Client: The target is the flagellar assembly factor FliW: MKIATKYHGMQELAESEVLLFEEGLPGFGGEKKWVILPLTEENTFYVLQSAETANLAFILTSPFLTHPDYEFKLEEESVQAIGATQENITVFSIVSVKEPFKESTLNLQAPIVIDLKSRRGKQVILNDTNYEIRTPLFAKVESRGNDAC

The starting minibinder is: SPVRSMRALYKPVLALLLFFLKGQGYEPEGGRPQVERYYREVDRLRTPEEGLEFLDRVLREIRRAKEQQ

Predicted structure:
């Protein structure tokens, strides 16, 4: 199938590469079909691209690369919604690239959880934690404390 | 405030920045040789501050090169 993308031009992808987000993403409940496109060869950054809307895409990274103590419990409802198995779950955080680049952030409050076997995904909101939507991507950003954007 | 090492991430983050800028229509003026020079500079970075300063400089150089065209 051919998919128009934000960053990769026209892509020809197998239908088996499509991930199903049955609830869409928060704010994008009608966008249920997504693909993950690699951004770097080191498997550090990816793009979560809407299969249906070319200009709708999010930059993803593993939160564990910059925040090795990051942890949360996936609620049973979310496990069931994505058909999750503990061995096939992948966790991503959405990255917001800022100018200046040192102000770039990742969303630790709402990780993207994908089960690779079922090829289903969900954005999970961690309301019972102190994780923030705009966490500095680099721990040494010298700014005005915990500004919320 | 806790100190963290970013050394393992300098190359992936440079790749992210170049990719993001390309998606916005910005490319290095010197093409592939300039990109290779950026990657060689990454190998010489020693501190997180040097890394952030380098990445901000790359962003500025690429954007300013297009504005001079």
């Amino acid at each position: 199938m051919k998919i128009a993308t934000k960053y990769h031009g026209m892509q020809e992808l197998a239908e088996s590469e499509v991930l199903l987000f049955e609830e869409g993403l928060p704010g994008f409940g009608g966008e249920k079909k997504w693909v993950i496109l690699p951004l770097t060869e080191e498997n550090t950054f990816y793009v979560l691209q809407s299969a249906e809307t070319a200009n709708l895409a999010f930059i993803l990274t593993s939160p564990f690369l910059t925040h090795p103590d990051y942890e949360f419990k996936l609620e049973e409802e979310s496990v069931q919604a994505i058909g999750a198995t503990q061995e096939n779950i992948t966790v991503f955080s959405i990255v917001s690239v800022k100018e200046p680049f040192k102000e770039s952030t990742l969303n630790l409050q709402a990780p993207i959880v994908i089960d690779l076997k079922s090829r289903r995904g969900k954005q999970v909101i961690l309301n019972d934690t102190n994780y923030e939507i705009r966490t500095p991507l680099f721990a040494k950003v010298e700014s005005r404390g915990n500004d919320a954007c | 405030s806790p100190v963290r090492s970013m050394r393992a991430l300098y190359k992936p983050v440079l790749a992210l920045l170049l990719f993001f800028l390309k998606g916005q229509g910005y490319e290095p003026e010197g093409g592939r040789p300039q990109v290779e020079r950026y990657y060689r500079e990454v190998d010489r970075l020693r501190t997180p501050e040097e890394g952030l300063e380098f990445l901000d400089r790359v962003l500025r150089e690429i954007r300013r090169a297009k504005e001079q065209q």

Consultant: All structures and effects on binding here are computed predictions, not measurements.

Client: In the first round, is binder Gly23 to Arg likely to hurt the interaction?

Consultant: No, predicted binding stays about the same. Gly23, in helix 1, only grazes FliW's Tyr7. Arginine lies against that ring and hydrogen-bonds to the target's Lys6 backbone, but the pose shifts and other contacts are traded. The starting design remains the template, our best so far.

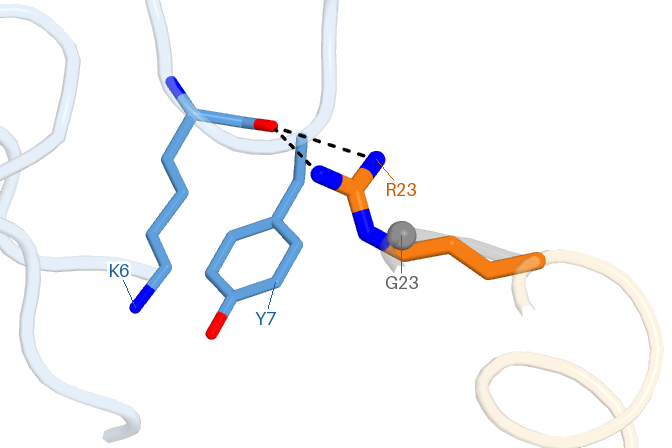
Binder Gly23 to Arg beside FliW's Lys6 and Tyr7, with the old residue gray, the new orange and the target's blue. Here and below, any dashes link polar atoms that lie close in one sampled model; a bond that most other predictions lack is treated as absent in the text.

Client: Should a binder with Phe19 to His and Arg63 to Glu bind worse than the template?

Consultant: Yes, it is predicted to. Phe19 normally touches FliW's Tyr7, His8 and Leu39, while Arg63, in helix 3, salt-bridges to its Glu99. The variant cannot be placed reliably; lost hydrophobic contact, charge repulsion or both could be responsible.

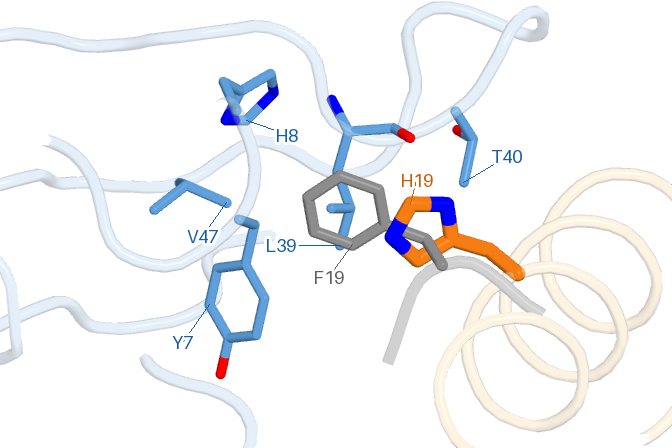
Binder Phe19 to His near FliW's Tyr7, His8 and Leu39.

Client: Is binder Leu59 to His deleterious?

Consultant: No, it is modelled as neutral, so the template stands. Either side chain reaches from helix 3 to FliW's Glu99, and histidine adds no hydrogen bond.

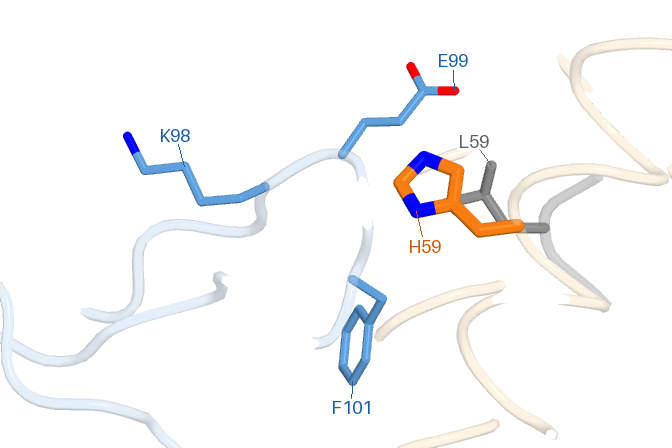
Binder Leu59 to His near FliW's Lys98, Glu99 and Phe101.

Client: Characterise the effect of binder Leu16 to Phe with Phe20 to Ile.

Consultant: Unfavourable: predicted binding suffers. From helix 1, Leu16 meets FliW's Leu39, Phe45 and Ile59, and Phe20 meets the target's Ile59 and Val97. Both replacements are hydrophobic too, suggesting that shape matters, but the new pose is uncertain and neither can be singled out.

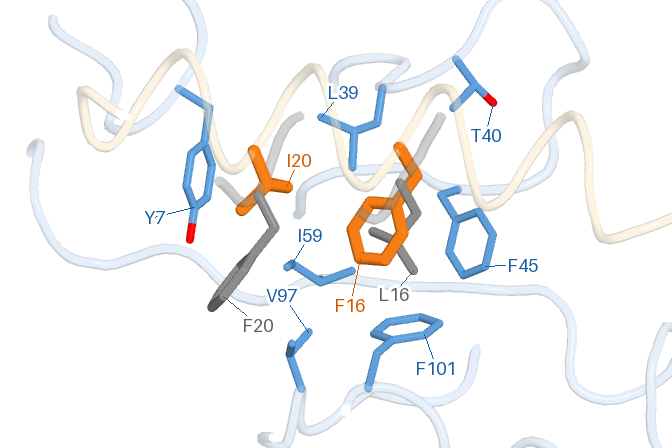
Binder Leu16 to Phe and Phe20 to Ile among FliW's Leu39, Phe45, Ile59 and Val97.

Client: In what direction, if any, would binder Met6 to Phe move binding?

Consultant: It is expected to stay put, and we keep the template. Methionine in helix 1 touches FliW's Phe138, whereas phenylalanine finds no lasting partner. That contact seems dispensable, or offset by gains elsewhere.

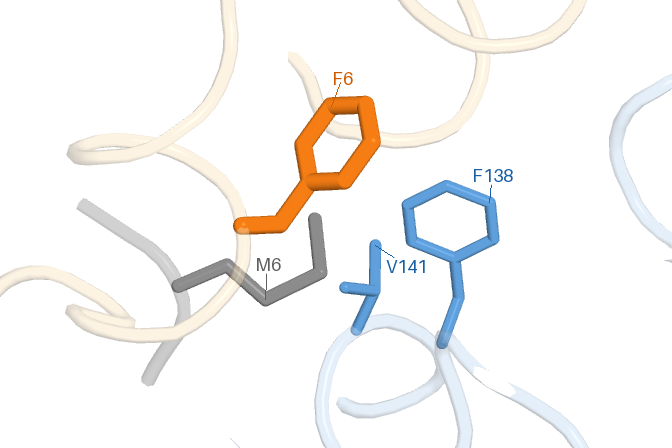
Binder Met6 to Phe near FliW's Phe138 and Val141.

Client: Is binder Pro12 to Leu likely to hurt?

Consultant: Yes, the prediction is weaker binding. This helix 1 proline rests against FliW's Thr44 and Phe45. Leucine may be too bulky there, though there is no dependable pose to confirm it.

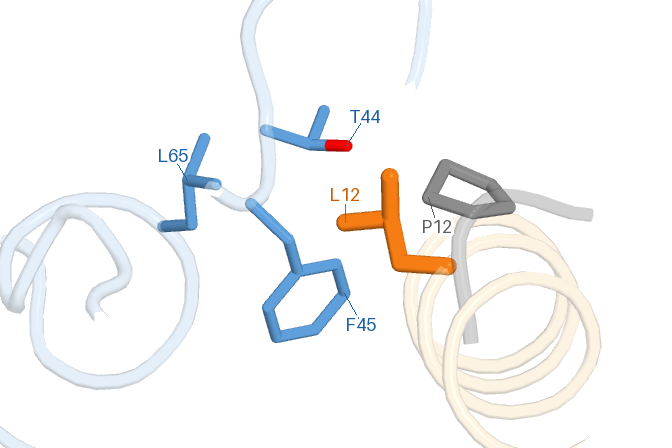
Binder Pro12 to Leu near FliW's Thr44, Phe45 and Leu65.

Client: Should the binder do worse with Leu16 to His?

Consultant: Yes, it is predicted to fall below the template. Its placement is unclear, but a polar ring plausibly suits FliW's hydrophobic Leu39, Phe45 and Ile59 less well than leucine does.

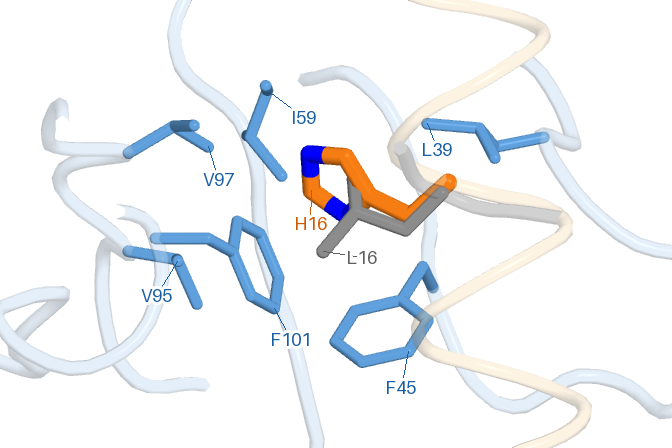
Binder Leu16 to His, laid onto the earlier design's pose, near FliW's Leu39, Phe45 and Ile59.

Client: Is binder Leu59 to Glu deleterious?

Consultant: No, it brings a large predicted advantage and gives us a new template. Leucine merely touches FliW's Glu99; glutamate meets its Pro100 and Phe101 and hydrogen-bonds to the Phe101 backbone. The pose shifts, and binder Asp56 trades its own bond to that backbone for a salt bridge with target Lys102. Having both carboxylates engage this loop probably explains the gain.

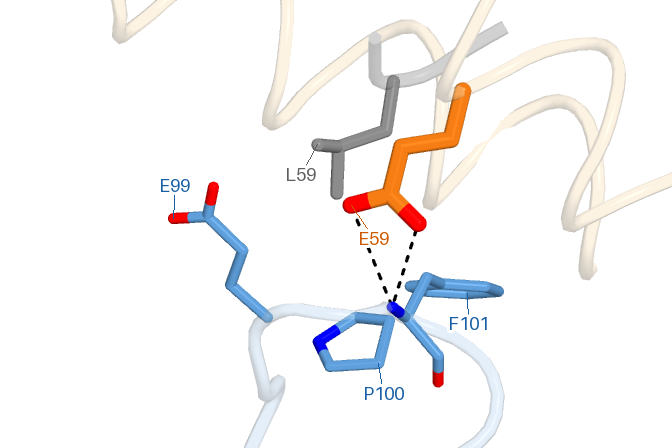
Binder Leu59 to Glu beside FliW's Glu99, Pro100 and Phe101.

Client: Characterise the next round, binder Gly23 to Arg with Leu52 to Val.

Consultant: Favourable: computed binding improves, and both join the template. Arg23 again reaches FliW's Tyr7 and Lys6 backbone, where glycine has no stable contact. Val52, in helix 3, keeps leucine's contact with target Phe138 and adds target Lys102. Arginine alone is neutral in the starting design, but the background now differs, so neither substitution gets sole credit.

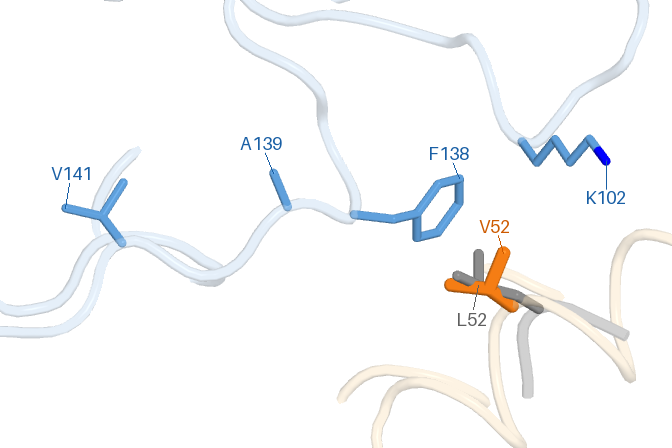
Binder Leu52 to Val near FliW's Lys102 and Phe138.

Client: Which way, if any, would binder Phe19 to Trp move binding?

Consultant: Neither way, by prediction, so Phe19 stays. Tryptophan retains FliW's Tyr7 and Leu39 and reaches its Ile59, but binder Phe20 loses touch with target Tyr7 and Ile59. The larger ring seems only to redistribute contact.

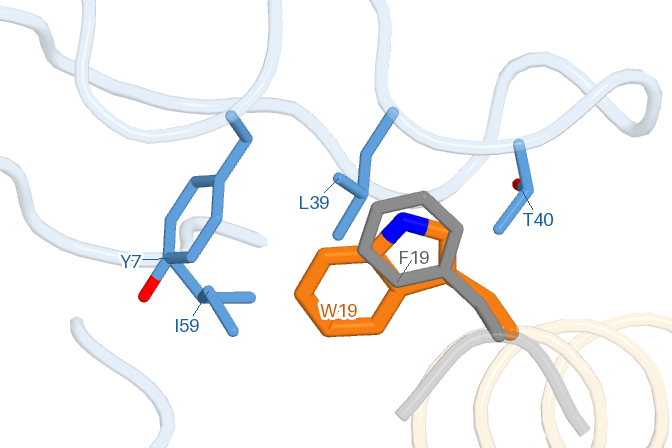
Binder Phe19 to Trp near FliW's Tyr7, Leu39 and Ile59.

Client: Is binder Glu59 to Leu likely to hurt the interaction?

Consultant: Yes, predicted binding falls steeply. Leucine cannot hydrogen-bond to FliW's Phe101 backbone and makes no consistent target contact. Binder Val52 and Arg63 also lose packing, suggesting that glutamate helps seat helix 3.

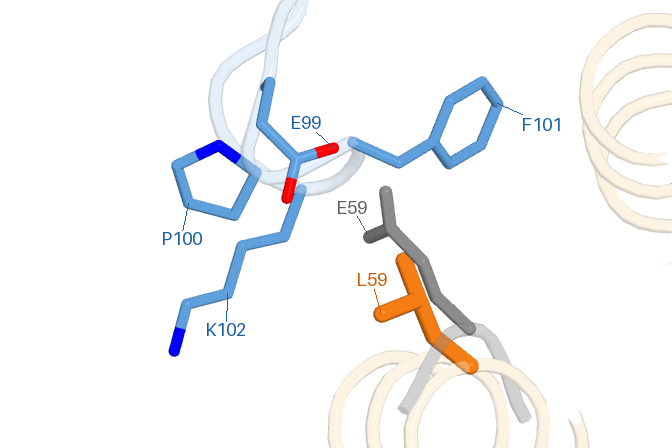
Binder Glu59 to Leu beside FliW's Pro100 and Phe101.

Client: Should a binder with Glu59 to Lys bind worse than the template?

Consultant: Yes, far worse in the prediction. Lysine gives up the backbone bond and forms a salt bridge with FliW's Glu99, while binder Arg63 loses its own. Pairing charges apparently cannot replace a hydrogen-bond acceptor here.

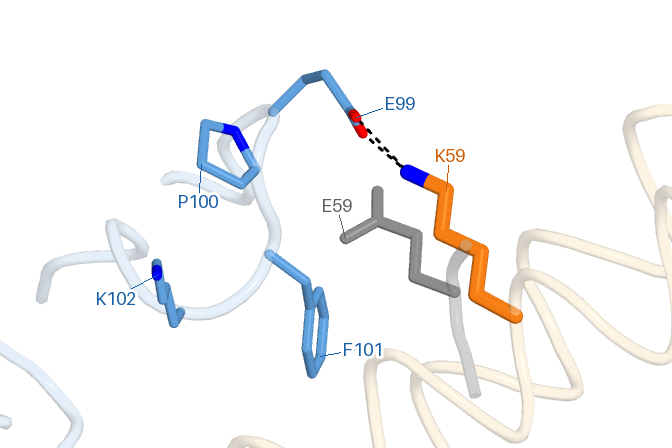
Binder Glu59 to Lys beside FliW's Glu99 and Phe101.

Client: Is binder Tyr10 to Trp deleterious?

Consultant: No, it is computed to be neutral, and Tyr10 stays. Both rings lean from helix 1 onto FliW's Phe138, and the extra bulk finds no new partner.

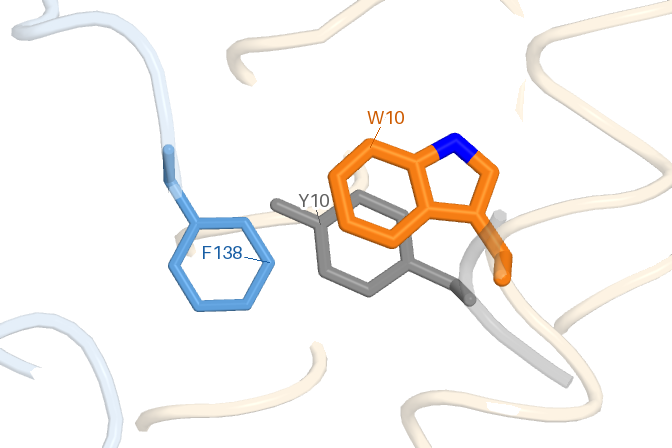
Binder Tyr10 to Trp beside FliW's Phe138.

Client: Characterise the effect of binder Glu59 to Val.

Consultant: Unfavourable: modelled binding suffers. Short, nonpolar valine loses glutamate's contacts with FliW's Pro100 and Phe101, again pointing to the backbone hydrogen bond. The contacts do not clearly explain why it costs less than leucine.

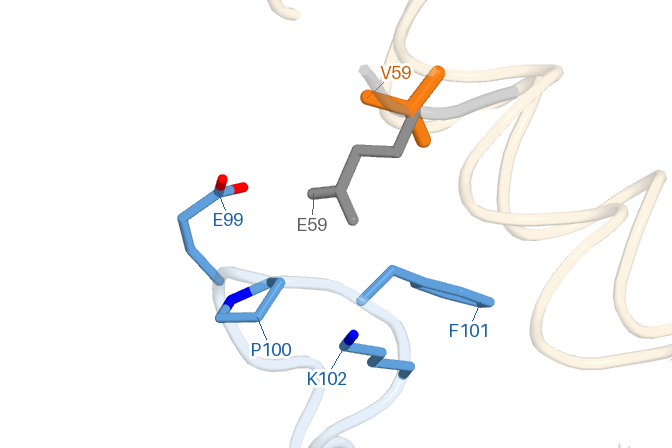
Binder Glu59 to Val beside FliW's Pro100 and Phe101.

Client: In what direction, if any, would binder Pro12 to Val with Asp56 to Trp move binding?

Consultant: Sharply downward, by prediction. Valine keeps proline's contacts with FliW's Glu42, Thr44 and Phe45. Tryptophan touches the target's Pro100 and Lys102 but forfeits aspartate's salt bridge. That loss is a plausible cause, though this round cannot separate the substitutions.

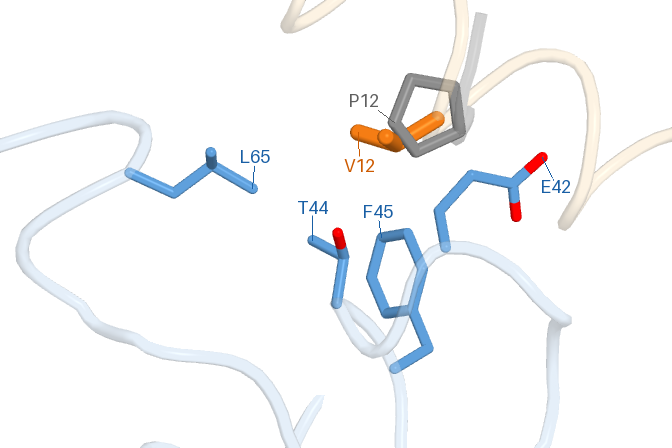
Binder Pro12 to Val near FliW's Glu42, Thr44 and Phe45.

Client: Is binder Val13 to Ala likely to hurt?

Consultant: No, it is predicted to help, and it enters the template. Valine in helix 1 touches FliW's Phe45, Phe101 and Phe138; alanine keeps only Phe138. Meanwhile binder Leu9 gains target Phe138 and binder Leu16 gains target Leu39, so a smaller side chain may let its neighbours settle closer.

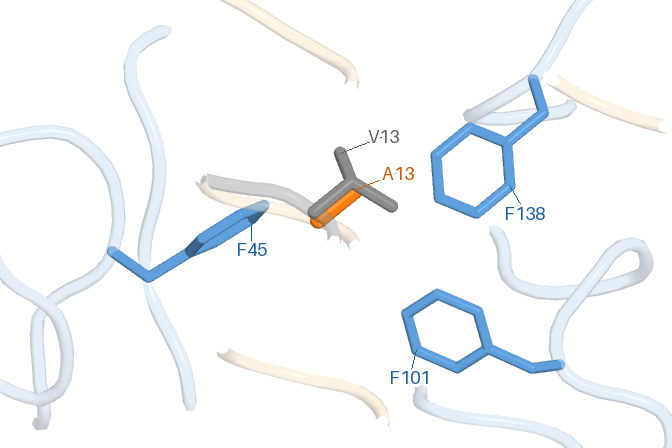
Binder Val13 to Ala among FliW's Phe45, Phe101 and Phe138.

Client: Which design ranks best overall?

Consultant: The one carrying Val13 to Ala, Gly23 to Arg, Leu52 to Val and Leu59 to Glu. It is predicted to bind far better than the start, with a confidently modelled interface. Its sequence is: SPVRSMRALYKPALALLLFFLKRQGYEPEGGRPQVERYYREVDRLRTPEEGVEFLDRVEREIRRAKEQQ

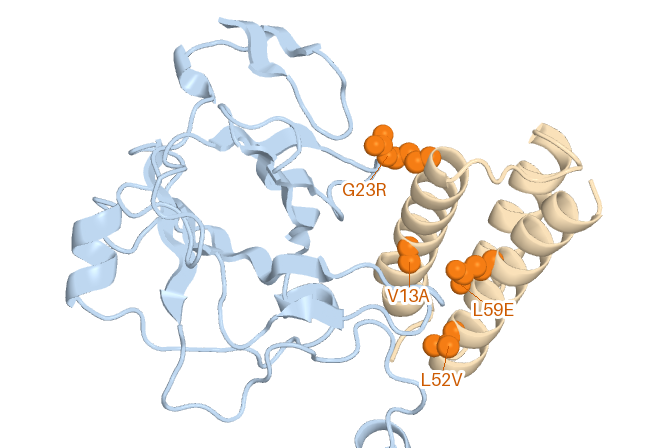
The final complex, with FliW pale blue, the binder pale orange and side chains that differ from the start as orange spheres.

Client: What does FliW want from a binder?

Consultant: On helix 3, the predictions most clearly favour Glu59, accepting a hydrogen bond from the target's Phe101 backbone. Binder Asp56 and Arg63 flank it with salt bridges to FliW's Lys102 and Glu99, though their support comes only from paired substitutions.

On helix 1, they favour compact Pro12 and Ala13, followed by hydrophobic Leu16, Phe19 and Phe20 covering FliW's Tyr7, Leu39, Phe45, Ile59, Val97 and Phe101. Binder Arg23 and Val52 are favoured together, while larger aromatics at binder positions 6, 10 and 19 bring no predicted gain.

The predictions argue against leucine, valine or lysine at binder position 59, histidine at 16 and leucine at 12. They also disfavour the binder pairs His19 with Glu63, Phe16 with Ile20, and Val12 with Trp56.